Interviewer: How does a small protein grip a surface that mixes charged side chains with exposed nonpolar patches? That is the problem posed by this site on the HTH-type transcriptional activator HxlR, from Pseudomonadota.

The target sequence is: MASNGCPVDPLLRTITGRWTTHILWLLYTEGELRFGELMGLMPDISAKVLTDRLRMLERNGIVLRTQKQTIPPQVSYELTKQGQDLHVVVRALNTVAVEWQALGWEPDKGFPALEAAE

The starting 73-residue minibinder is: SRRRRIRRIVERIVDYIMEKVPEDDDPDDSDMFELLISNWLYDNGAEVDEDEYDEIMDEVKRAYRRRRRRRRQ

Computed backbone of the complex, before any changes:
Amino acid sequence: MASNGCPVDPLLRTITGRWTTHILWLLYTEGELRFGELMGLMPDISAKVLTDRLRMLERNGIVLRTQKQTIPPQVSYELTKQGQDLHVVVRALNTVAVEWQALGWEPDKGFPALEAAE
Amino acid sequence: SRRRRIRRIVERIVDYIMEKVPEDDDPDDSDMFELLISNWLYDNGAEVDEDEYDEIMDEVKRAYRRRRRRRRQ
């Protein structure tokens, strides 16, 4: 589909890995964050996974990595303009996810059995 | 002393990294180590010069690999 004229597929593959949408959400809502601040806001992510995801997002032009020339170096991350374009998608997905969760949706189970309308 | 101070810093950073990096992760990710070391130094207000920073980088990597090898066995 990237191959065949559907541009959505390669973008989805880029942003739907475990933790990736959460990183995007945090950078949108909090703005520029240091590596350690991201880890603190995502207590269950390993440093290796966070590093790999940020490196991937940087390679894809979604995240800008800035290193201050201090000792120790201070490294921070923020959304590029292109990364900010994605926030409308991430926000919409979050809205749907919250609504579906409230309706009882679960992966592989779908929604609960039909209930009486009204 | 300077040597004692650096040794204490290294020990604390290694403890920190052991907490943040599960034992099955690849220990050779230099970028990850630099980020973790720099973050610890920043959060703890550690004032180090460039030579001390380089020494800490080298010593943390060595000590971390040593401790991971022991735990994996």

Designer: Every structure and outcome here is computed, and none is a binding measurement. Each trial is compared with the parent, the best design so far.

Interviewer: Does N39T improve or worsen binding?

Designer: It improves predicted binding and joins the parent. In binder helix 2, N39 hydrogen-bonds to target R34, whereas threonine rests against target G36. Its methyl group may suit the space beside that glycine.

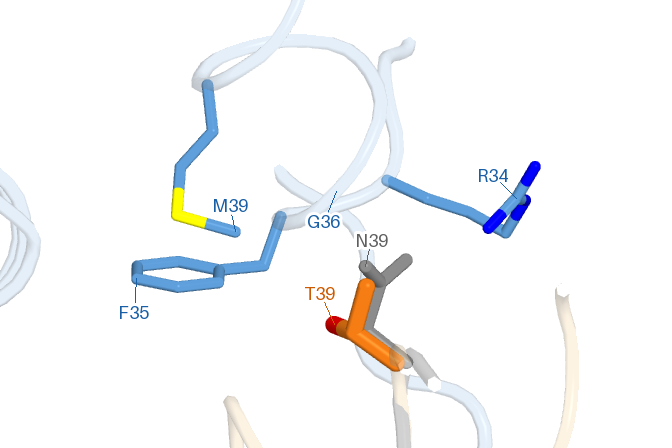
N39T near target R34, F35, G36 and M39, with the old side chain gray, the new one orange and target residues blue. Each close-up shows one of several predicted models, with close polar atoms joined by dashes; the text follows the consensus of the predictions, so the two can differ.

Interviewer: Is D31E/S38F/D49A an improvement or a regression?

Designer: A predicted regression. Binder E31 adds a salt bridge to target R65, and F38 covers target P73 and V75, but binder A49 and Y53 lose touch with target I71. No single substitution can be blamed.

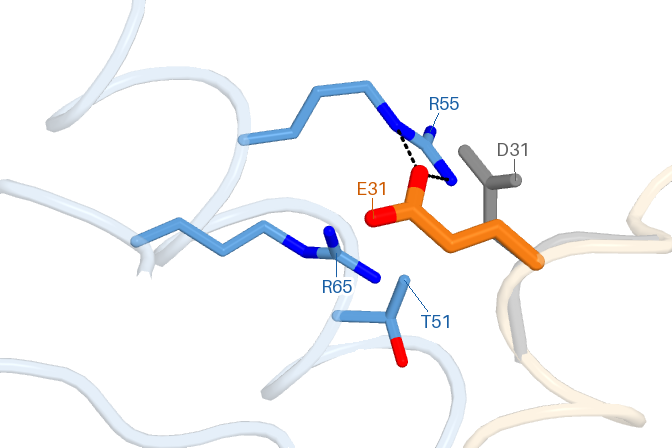
D31E with target T51, R55 and R65.

Interviewer: Gain, loss or no change from E50A?

Designer: No real change is predicted, so the parent stays. Alanine gives up most of the contact with target I71, suggesting that it contributes little.

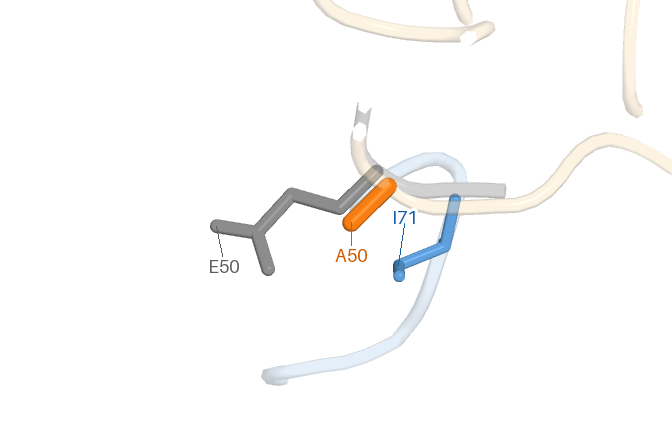
E50A beside target I71.

Interviewer: Does D25E/Y64F help or hurt?

Designer: Neither; it looks neutral in the model and is not kept. Binder E25 retains the hydrogen bond to target S46 but no longer lies against K48. Binder position 64 makes no lasting contact either way.

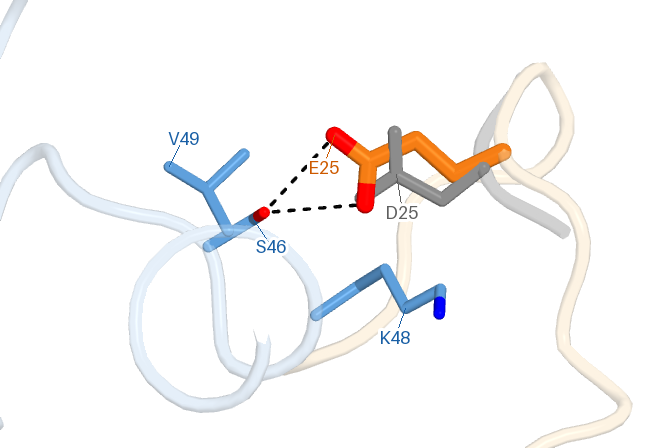
D25E with target S46, K48 and V49.

Interviewer: Is L41S a step forward or back?

Designer: A predicted step back. Serine still meets target P72, and new contacts form nearby, but binder Y42 leaves target Q74 and binder D43 loses its salt bridge to target R34. Leucine's bulk may keep this end of helix 2 seated.

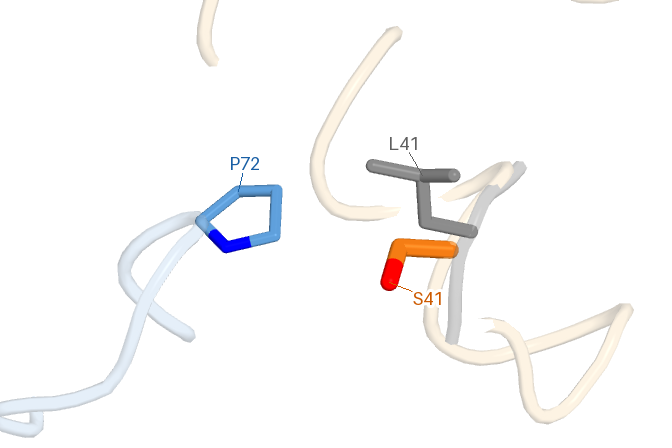
L41S beside target P72.

Interviewer: Gain or loss from D31A/M32F/E50F?

Designer: A computed loss. Both phenylalanines keep their predecessors' partners, but alanine cannot form the salt bridge to target R55, and binder L36 parts from target M39. The missing charge is one plausible cause.

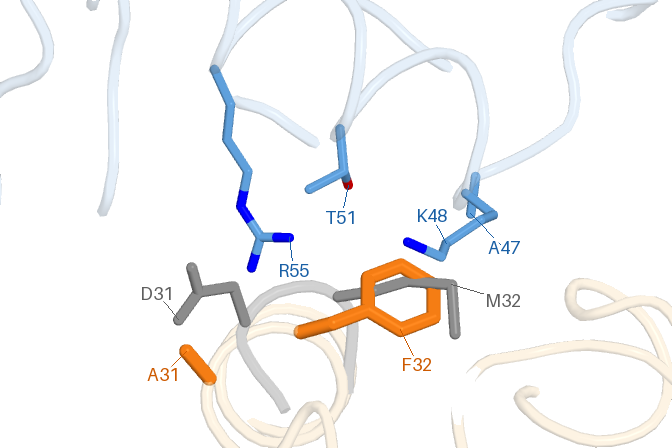
M32F and D31A with target A47, K48, T51 and R55.

Interviewer: Does Y53Q improve or worsen binding?

Designer: It greatly worsens predicted binding. From binder helix 3, tyrosine spans target I71, P72 and P73, while glutamine reaches only P73. Distant contacts with target S46 and A47 also vanish. Aromatic rings stack well on prolines, so this one may anchor the whole binder.

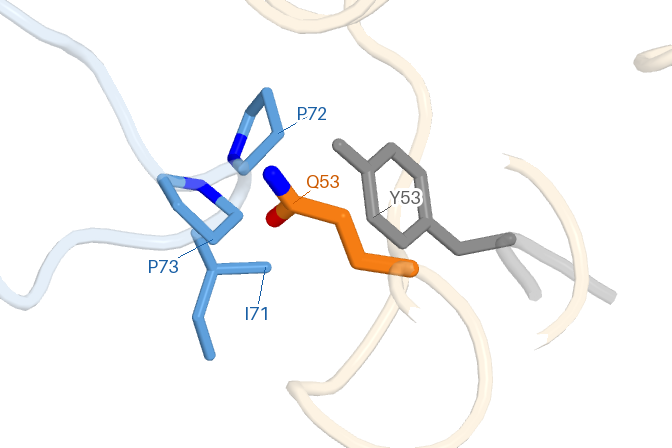
Y53Q with target I71, P72 and P73.

Interviewer: Is K20R/L35M/E50D an improvement or a regression?

Designer: A large predicted regression. All three positions keep their partners, and binder M35 even adds target Y77. Binder D25 loses its hydrogen bond to target S46, but the contacts don't explain so big a drop.

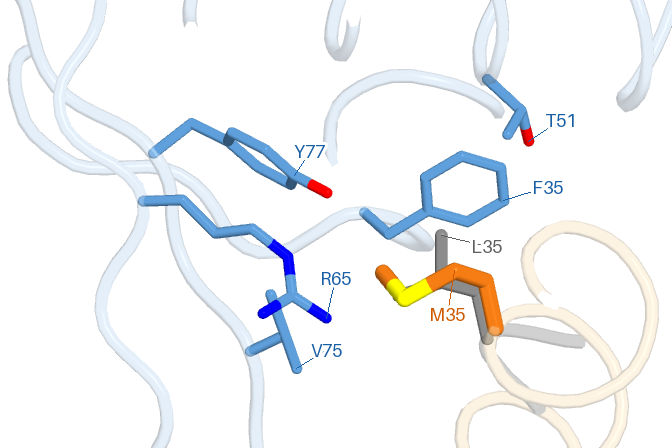
L35M with target F35, V75 and Y77.

Interviewer: Gain, loss or no change from D25Q/D43W?

Designer: A large loss in the model. Binder Q25 lacks the hydrogen bond to target S46, and W43 trades the salt bridge with target R34 for a glancing touch on G36 and E37. Removing either acid from beside a basic target residue could contribute.

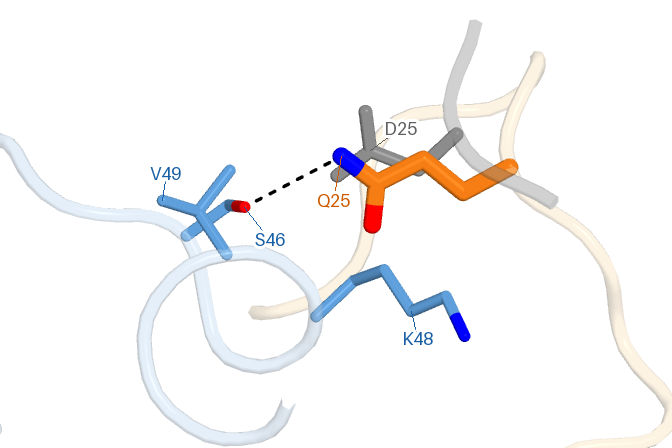
D25Q with target S46, K48 and V49.

Interviewer: Does Y53W help or hurt?

Designer: Neither, by prediction, so tyrosine stays. Tryptophan covers the same target I71, P72 and P73, supporting the idea that a broad aromatic face matters here. The bond from binder D25 to target S46 disappears without evident cost.

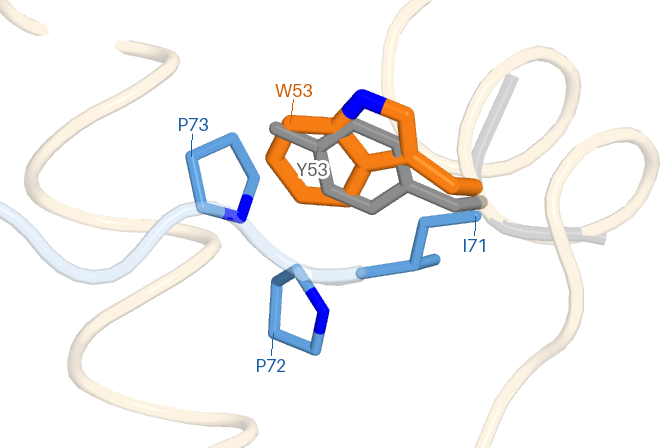
Y53W with target I71, P72 and P73.

Interviewer: Is D25N an advance or a setback?

Designer: A predicted setback. Asparagine drops the hydrogen bond to target S46 and only grazes K48, which also loses its salt bridge with binder D29. Since the shape hardly changes, negative charge probably helps hold this binder loop near the lysine.

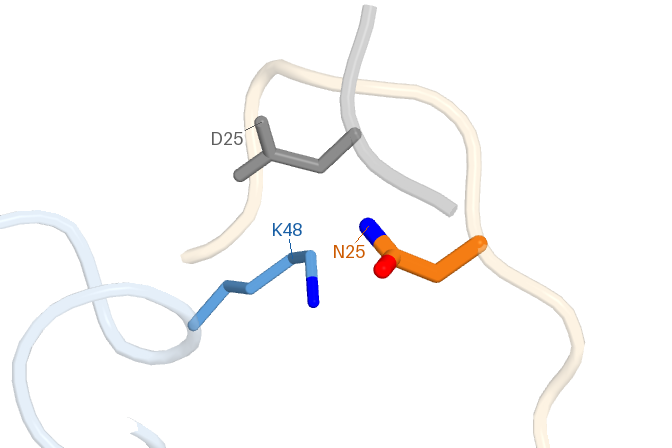
D25N near target K48, with the old binder laid onto the new pose.

Interviewer: Gain or loss from K20S/L36Y?

Designer: A large computed loss. Binder S20 keeps the backbone hydrogen bond to target A47. Binder Y36 leaves target M39 and hydrogen-bonds to A47, K48 and T51, while the binder's acidic loop loses contacts with target S46 and K48. The larger ring may displace that loop, though its effect isn't isolated.

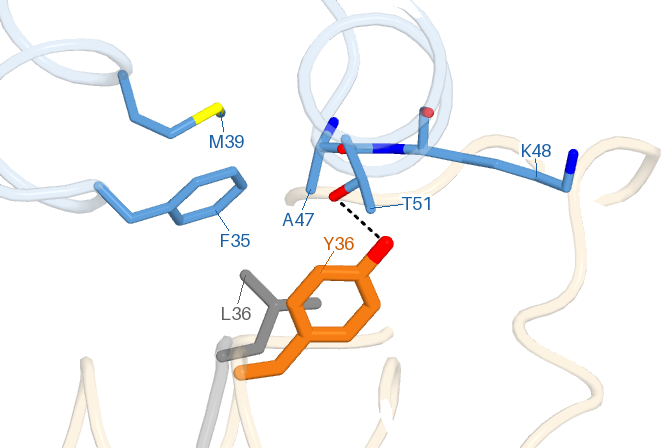
L36Y with target F35, M39, A47, K48 and T51.

Interviewer: Does S38D/E50K improve or worsen binding?

Designer: Neither; predicted binding is about level, and the parent stays. Binder D38 sits more closely on target P72 and P73, and K50 still meets target I71. Charge at binder position 50 seems unimportant, unless the two effects cancel.

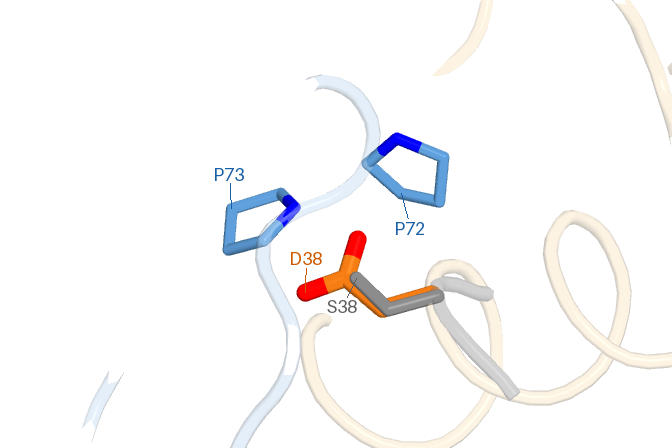
S38D with target P72 and P73.

Interviewer: Is D25E/D26W/M32N an improvement or a regression?

Designer: A large regression in the model. Binder M32 lies across target A47, K48 and T51, and asparagine exchanges that for a hydrogen bond to target R55. Binder E25 keeps its partners, W26 finds none, and D29 separates from target K48. Lost nonpolar contact is a likely contributor.

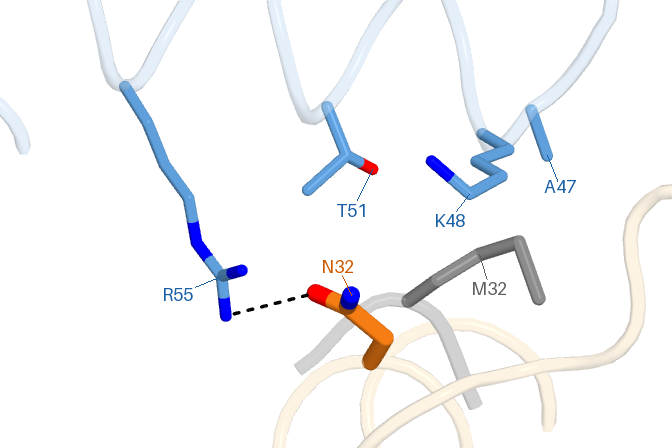
M32N with target A47, K48, T51 and R55.

Interviewer: Gain, loss or no change from D25E/D31E?

Designer: A predicted gain, and both substitutions join the parent. Binder E25 keeps the bond to target S46, while the longer E31 bridges to target R65 as well as R55. Binder S38 also gains a hydrogen bond to the backbone of target P73. D25E looks neutral alongside Y64F, which points toward E31, although D31E also appears in a losing combination.

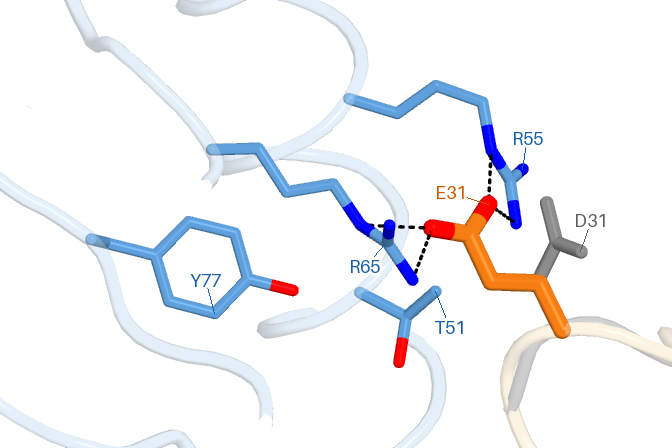
D31E with target T51, R55, R65 and Y77.

Interviewer: Does P22K/S30E/S38W help or hurt?

Designer: It helps predicted binding, and all three carry forward. Binder W38 replaces serine's hydrogen bond with broad contact over target Q67, P72, P73 and V75. Binder K22 still meets target S46, E30 has no steady partner, and T39 leaves target G36. The large ring is the likeliest contributor, but it isn't tested alone.

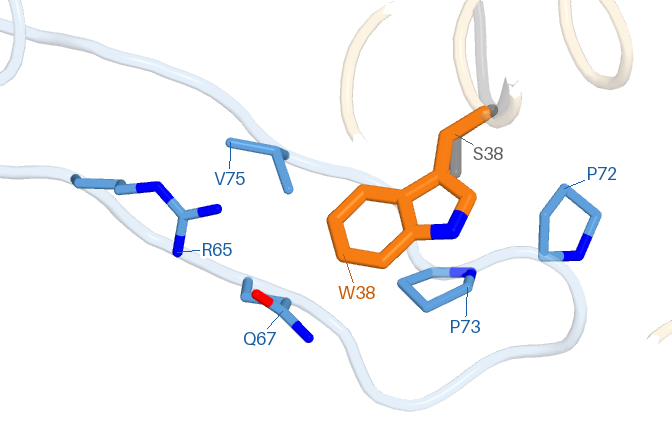
S38W with target Q67, P72, P73 and V75.

Interviewer: Is E31S an improvement or a regression?

Designer: A predicted regression, so glutamate stays. Serine avoids the like charge of target E58 but gives up the salt bridges to target R55 and R65 and the contact with T51. Those attractions apparently outweigh the repulsion.

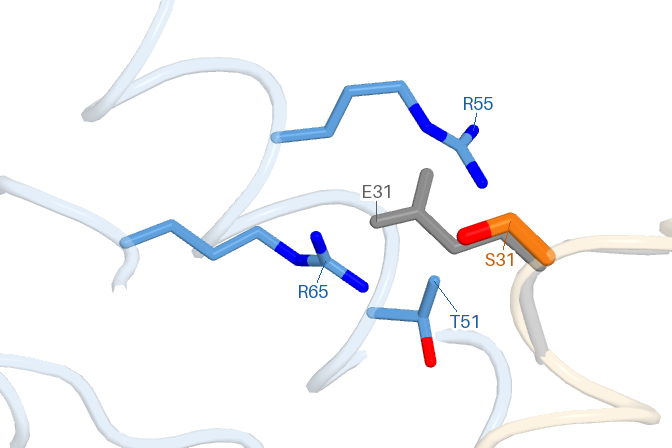
E31S with target T51, R55 and R65.

Interviewer: Which design comes out best overall?

Designer: The one carrying P22K/D25E/S30E/D31E/S38W/N39T. It is predicted to bind far better than the start, with a confidently modelled interface.

Its sequence is: SRRRRIRRIVERIVDYIMEKVKEDEDPDDEEMFELLIWTWLYDNGAEVDEDEYDEIMDEVKRAYRRRRRRRRQ

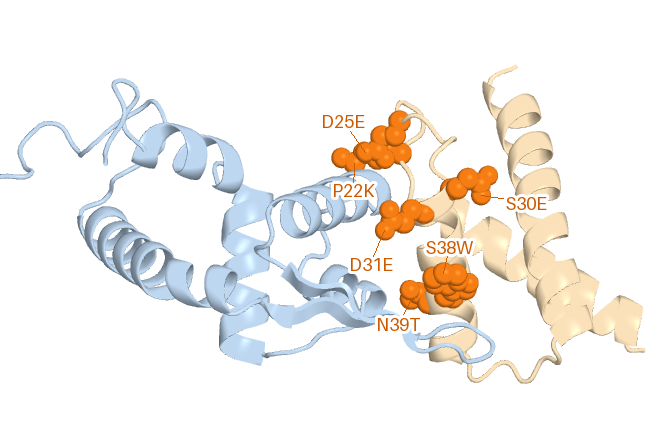
The final complex, with the target pale blue, the binder pale orange and side chains that differ from the start as orange spheres.

Interviewer: So what does this target want from a binder?

Designer: The predictions favor acids facing its basic residues. On the binder, that means glutamate at 31 reaching target R55 and R65, and either acid at 25 near target S46 and K48. The best design also keeps binder D29 paired with target K48 and R55, and binder D43 with target R34.

They also favor broad nonpolar cover for the target's I71, P72 and P73 loop, from tyrosine or tryptophan at binder position 53, leucine at 41 and probably tryptophan at 38. Threonine is preferred to asparagine at binder position 39, while 50 seems tolerant. Binder M32, L35 and L36 form the nonpolar middle of the interface and look worth keeping, though they change only in combinations.

The predictions argue against neutralizing binder positions 25 or 31, or putting smaller polar residues at 41 or 53. New hydrogen bonds alone are a poor guide, since several variants gain them, lose established contacts and fare worse.